Changing a minibinder against a bacterial gamma-glutamylcyclotransferase family protein

The target is a bacterial gamma-glutamylcyclotransferase family protein.

Target sequence: MKELVFVYGSLRRGQSHHPLLRHAKYLGAHKTEPCYTMFGMGPFPAITDGGSTAIIGEVFAVDGRTLSRLDEFEDCPAEYFRRRIVTPFGKAWVYVYRYAPKAAVIPTGDWCDR

Starting binder: DDDDDDEATIEAAVRSLLDYVRRLGYDRVLRAVDPEDLLETIRAAGVPLDPDDAAWNVVRHVNVAVHAYVPRLSPEDARELRRAQSVFKHEALR

Folding the sequences together gives this model.
Amino acid sequence: MKELVFVYGSLRRGQSHHPLLRHAKYLGAHKTEPCYTMFGMGPFPAITDGGSTAIIGEVFAVDGRTLSRLDEFEDCPAEYFRRRIVTPFGKAWVYVYRYAPKAAVIPTGDWCDR
Amino acid sequence: DDDDDDEATIEAAVRSLLDYVRRLGYDRVLRAVDPEDLLETIRAAGVPLDPDDAAWNVVRHVNVAVHAYVPRLSPEDARELRRAQSVFKHEALR
């Protein structure tokens, strides 16, 4: 029972909240199709649908408990929703912000090289 | 009993959220939020608590608090409360 999750912000390796994935298996890096916008929300980013930015991130295999914790962390489905995207590792969940944030755009799409 | 401990946990979550809203400078939101009404709302939601996971229990109550208050706020105040929610959760789980 494993799900794949694509993470692009504070959950990435070396980032502040990566320990939430401490039991997950890292599969590799991935760059999405260029159909998002990334915003800096302060100490973390959010992405929204729409725009022309490819998002840089990492794919992990997670168990059901970890996915449930990620949903709570992201306040899904109220604040973020998740949907599947295709990656070289299989279909992975990505958290997408429901609202239009009043925040600076990160045009690189890469939280770790912003 | 467990009910008294649950009440203390709920109160701690409310106080923590309001403290983060204050520290982030969202004073309009603070004036719109009544702590006692927020406590009653969270209490009525009946969020299951994991006794081994205190930080996550706080996160769950903050989520409930935000869900309850967002519909009562202007769109702009709701947006600010959600930003505070996200910052709070990132700091609480560091």

Every structure here is predicted, and every effect comes from comparing computed interfaces rather than from measurement.

The first round changes the binder with N63Q. Asn63, in helix 4, hydrogen bonds to the backbone of the target's Glu72 and rests against Asp75. Provided N63Q is present, the binder's hold is predicted to tighten greatly, so this becomes the parent. Gln63 now hydrogen bonds to Asp75, and the binder's Arg83 and Val87 meet the target's Met41 and Pro43, though Trp56 loses some packing. The longer amide may let the helices settle differently.

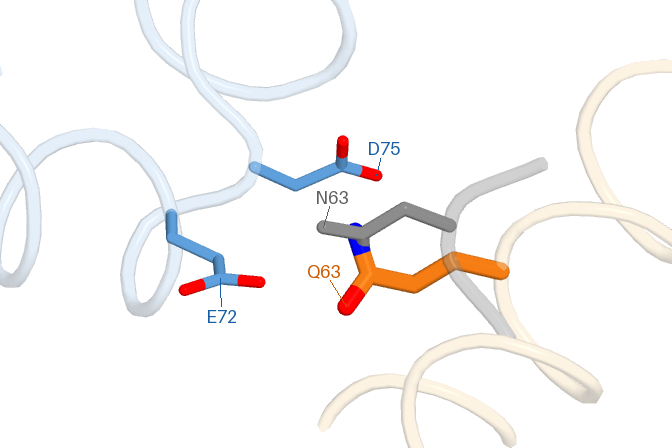
N63Q beside the target's Glu72 and Asp75, with the old side chain gray, the new one orange and target residues blue. The close-ups each come from a single predicted structure, whose polar contacts are dashed; some don't hold up in repeat predictions, and the text doesn't count them.

Next is S86N, in helix 5. Ser86 lies against the target's Phe44 and hydrogen bonds to Glu79. Compared with the parent, the variant's predicted binding is worse, and it is dropped. Asn86 keeps Phe44 but loses the hydrogen bond, and the binder's Lys89 loses its salt bridge to Glu79. A small hydroxyl probably fits here better.

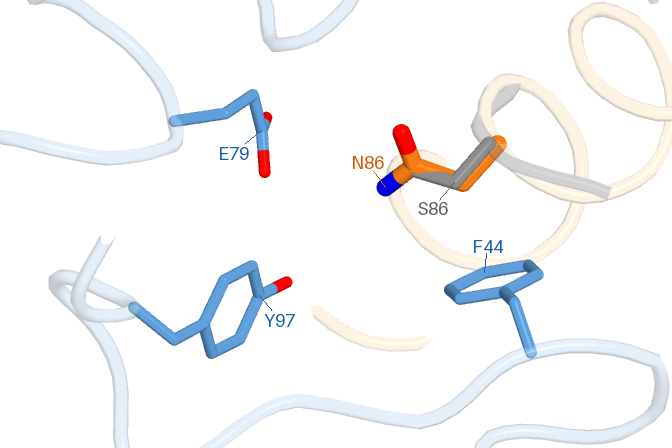
S86N with the target's Phe44, Glu79 and Tyr97.

R60G removes a helix 4 arginine that forms a salt bridge with the target's Glu72, close to the like-charged Arg69. Predicted binding goes down sharply, so the parent stays. Gly60 makes no lasting contact. The missing charge pair is a likely cause, and glycine also tends to destabilize helices.

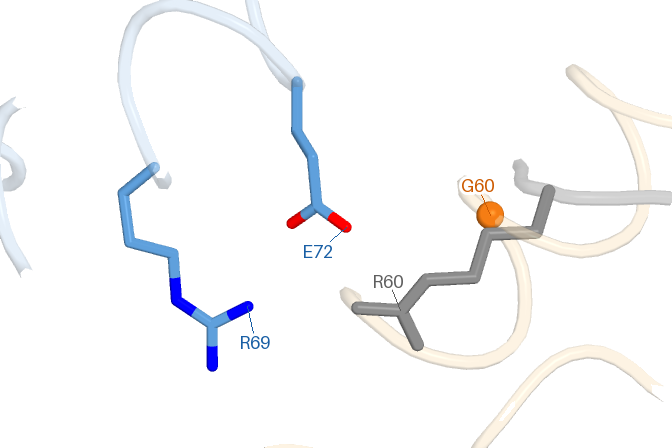
R60G with the target's Arg69 and Glu72.

E91Y replaces a helix 5 glutamate that only grazes the target's Pro43. With it, the modelled hold loosens considerably, and Glu91 is kept. Tyr91 does lean on Pro43, while the binder's Gln63 switches from the target's Asp75 to the Glu72 backbone. These contacts do not readily explain so large a drop.

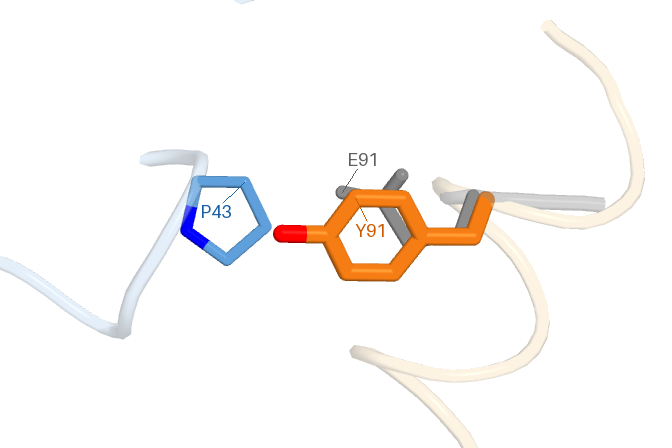
E91Y with the target's Pro43.

The next round combines H67N and R83Y. His67, in helix 4, hydrogen bonds to the target's Asp75 and touches Ala78; Arg83, in helix 5, lies against Met41 and hydrogen bonds to its backbone. The variant's computed binding is judged better, and both changes are carried forward. Asn67 keeps the Asp75 bond, while Tyr83 keeps the Met41 contacts and adds Phe44. The binder's Gln63 moves back to the Glu72 backbone. Aromatic packing could be helping, but neither change can be credited alone.

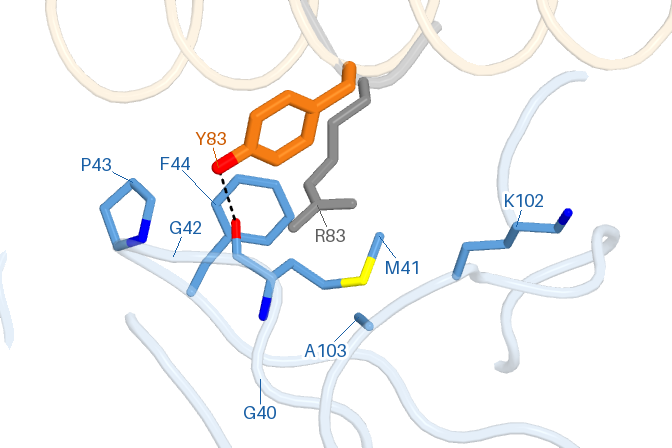
R83Y beside the target's Met41, Gly42, Pro43 and Phe44.

R60W returns to Arg60, which in this parent touches the target's Glu72 and pairs with Asp75. What happens to predicted binding is that it falls steeply, and the change is discarded. Trp60 still touches Glu72 but cannot form a salt bridge. Since both glycine and tryptophan fare badly, positive charge seems to be what these acidic residues need.

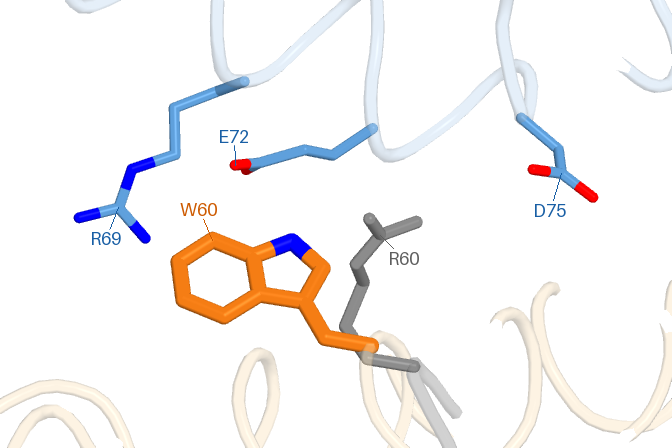
R60W with the target's Arg69, Glu72 and Asp75.

A32L enlarges an alanine in helix 2 that has no regular contact with the target. Once it is present, the hold is expected to weaken greatly, so Ala32 stays. Leu32 does not reach the target either, leaving the result unexplained by contacts. The extra bulk might disturb the binder's own fold.

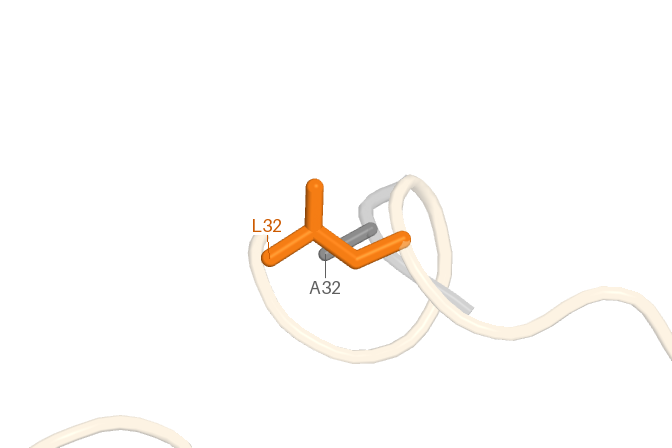
A32L, with no target residue near enough to be shown.

N67D changes the asparagine that hydrogen bonds to the target's Asp75. Set against the parent, this variant is predicted to bind far worse and is left behind. Asp67 has nearly the same shape, but lacks the amide's hydrogen bond donor and places a negative charge beside Asp75. Repulsion probably outweighs the salt bridge that the binder's Arg82 gains with that residue.

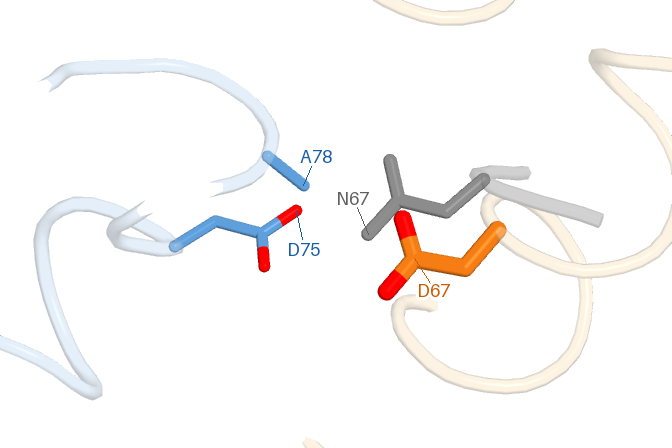
N67D with the target's Asp75 and Ala78.

Y83M replaces the tyrosine that touches the target's Met41 and Phe44 and hydrogen bonds to the Met41 backbone. Modelled binding drops a long way, so Tyr83 remains. Met83 holds on to Met41 but loses both Phe44 and the hydrogen bond, suggesting that a flexible hydrophobic chain is not enough.

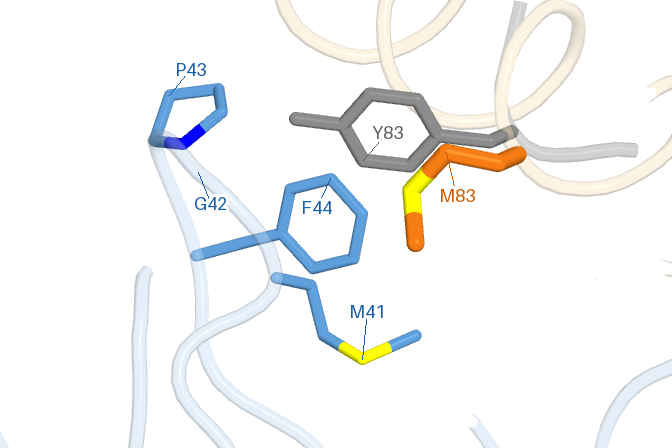
Y83M with the target's Met41, Gly42, Pro43 and Phe44.

Y83F and Q85E come together. Tyr83 has those same Met41 and Phe44 contacts, while Gln85, also in helix 5, only brushes the target's Glu79. With both present, the predicted hold loosens markedly, and neither is kept. Phe83 retains only the Met41 packing, and Glu85 brings negative charge near Asp75 and Glu79. The missing hydroxyl, the repulsion or both could be responsible.

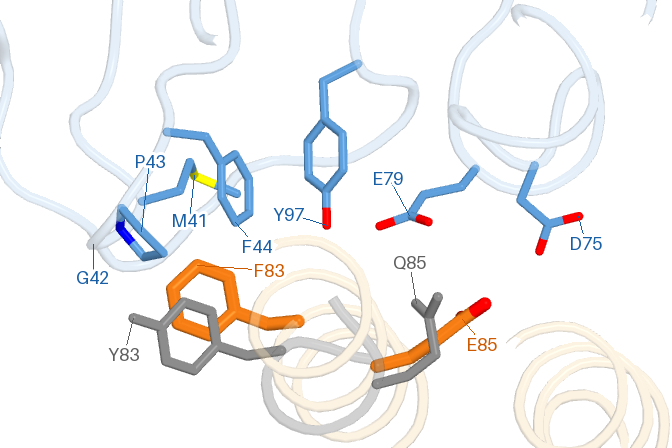
Y83F and Q85E with the target's Met41, Phe44, Asp75 and Glu79.

Q63R changes the glutamine that hydrogen bonds to the target's Glu72 backbone and rests against Asp75. The variant's predicted binding is judged about equivalent, so the parent stands. Arg63 keeps both contacts and adds a salt bridge to Asp75. However, the binder's Asp53 and Lys89 lose their salt bridges to the target's Arg69 and Glu79, which may cancel the benefit.

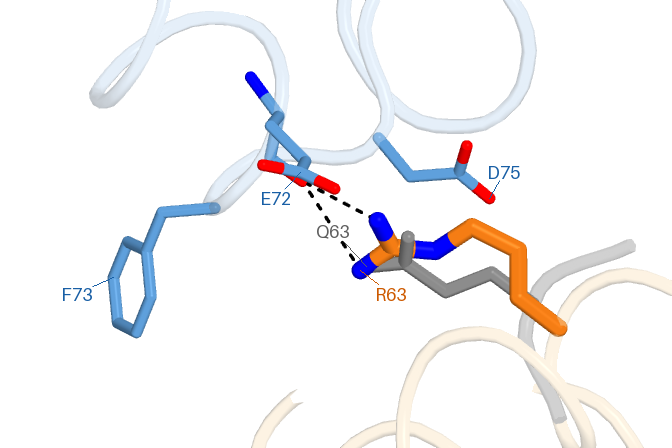
Q63R with the target's Glu72, Phe73 and Asp75.

R82A shortens a helix 5 arginine that lies against the target's Tyr99. Computed binding goes down heavily, and Arg82 is retained. Ala82 still touches Tyr99, so the contacts offer little explanation. The loss of positive charge near an acidic surface is one possibility.

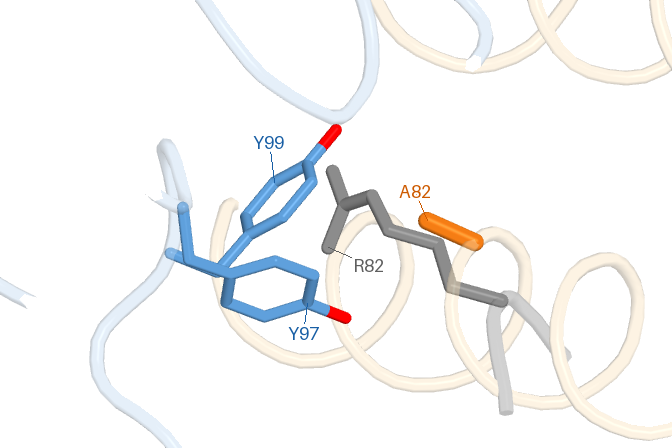
R82A with the target's Tyr97 and Tyr99.

Q85K replaces the glutamine that makes only glancing contact with the target's Glu79. Provided it is present, the hold is predicted to tighten, and this becomes the new parent. Lys85 forms salt bridges with Asp75 and Glu79, although the binder's Lys89 gives up its own to Glu79. A positive charge between these carboxylates plausibly accounts for the gain.

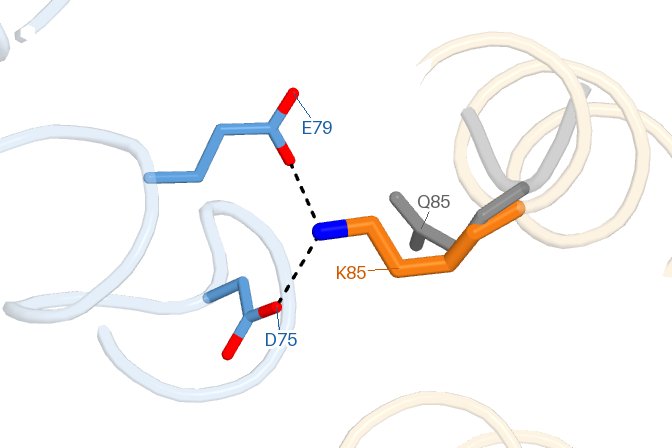
Q85K with the target's Asp75 and Glu79.

L93N changes a leucine near the end of helix 5 that sits against the target's Phe73. Next to the parent, its modelled binding is worse, so Leu93 stays. Asn93 touches the target's His17 instead, and the binder's Trp56 loses contact with Leu20. A polar amide is probably a poor partner for the phenylalanine ring.

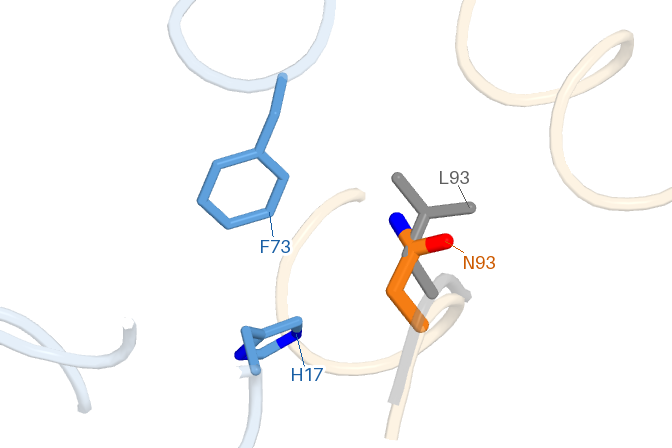
L93N with the target's His17 and Phe73.

K85L replaces the lysine paired with the target's Asp75 and Glu79. Predicted binding falls sharply, and the parent is unchanged. Leu85 makes only faint contact with Asp75, and the binder's Lys89 comes away from the target's Phe73. Together with the glutamine and glutamate results, this points to a preference for positive charge.

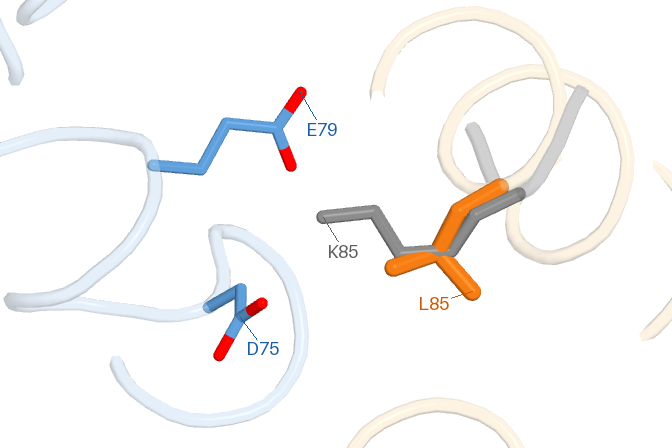
K85L with the target's Asp75 and Glu79.

S86Y puts a large ring in place of the serine that touches the target's Phe44 and hydrogen bonds to Glu79. With this change, the hold is expected to loosen greatly, so Ser86 is kept. Tyr86 contacts Phe44, Glu79 and Tyr80 and hydrogen bonds to Glu74, yet like asparagine it loses the bond to Glu79. That bond, or a shortage of room, may matter more than added contacts.

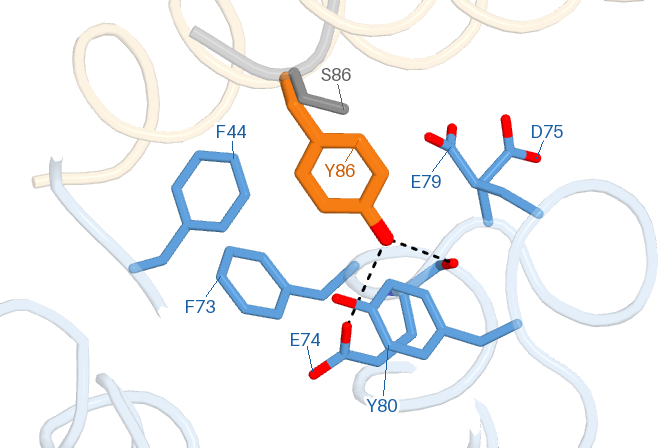
S86Y with the target's Phe44, Glu74, Glu79 and Tyr80.

W56D replaces a helix 4 tryptophan nestled against the target's Leu20, Arg69, Glu72 and Phe73. The variant is judged worse in predicted binding and is not kept. Asp56 forms a salt bridge with Arg69, but the ring's packing is gone, and the binder's Tyr83 loses the target's Phe44. The charge pair apparently cannot replace that broad nonpolar contact.

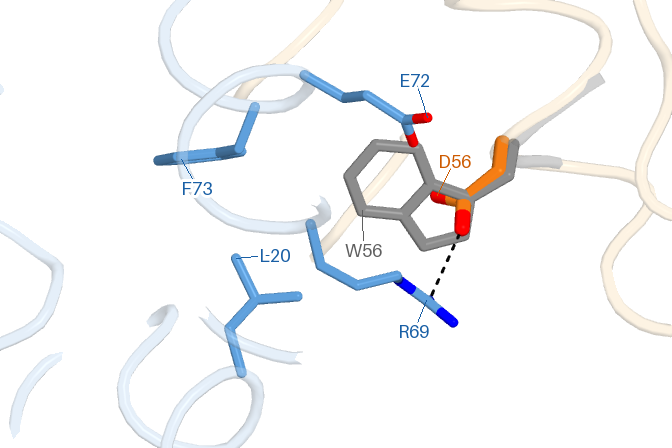
W56D with the target's Leu20, Arg69, Glu72 and Phe73.

The best design overall carries N63Q, H67N, R83Y and Q85K. It is predicted to bind far better than the starting binder, with a confidently modelled interface.

Final binder: DDDDDDEATIEAAVRSLLDYVRRLGYDRVLRAVDPEDLLETIRAAGVPLDPDDAAWNVVRHVQVAVNAYVPRLSPEDARELRYAKSVFKHEALR

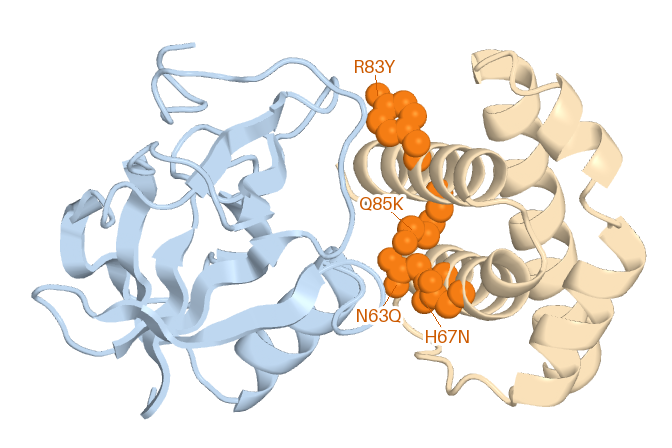
The whole final complex, with the target pale blue, the binder pale orange and side chains that differ from the start as orange spheres.

The predictions favor a binder whose helices 4 and 5 meet the target's acidic Glu72, Asp75 and Glu79 with positive charges and hydrogen bond donors. That means arginine at binder position 60, lysine at 85, asparagine at 67 and a small serine at 86. Position 63 favors a long polar side chain, with glutamine and arginine about equal.

Around that patch, the predictions favor the binder's Trp56 against the target's Leu20 and Phe73, Leu93 against Phe73, and Tyr83 for both its packing with Met41 and Phe44 and its backbone hydrogen bond. The binder's Asp53, Lys89 and His90 also contribute modelled contacts, to Arg69, Phe73 and the His17 and Phe44 area respectively, though none was varied. Arg82, Ala32 and Glu91 of the binder look worth keeping, for less clear reasons.

The things the predictions suggest avoiding are negative charge beside the target's Asp75 and Glu79, neutral replacements for the binder's Arg60 and Lys85, small polar residues at 56 and 93, and extra bulk at 86. More contacts alone do not make a better predicted interface.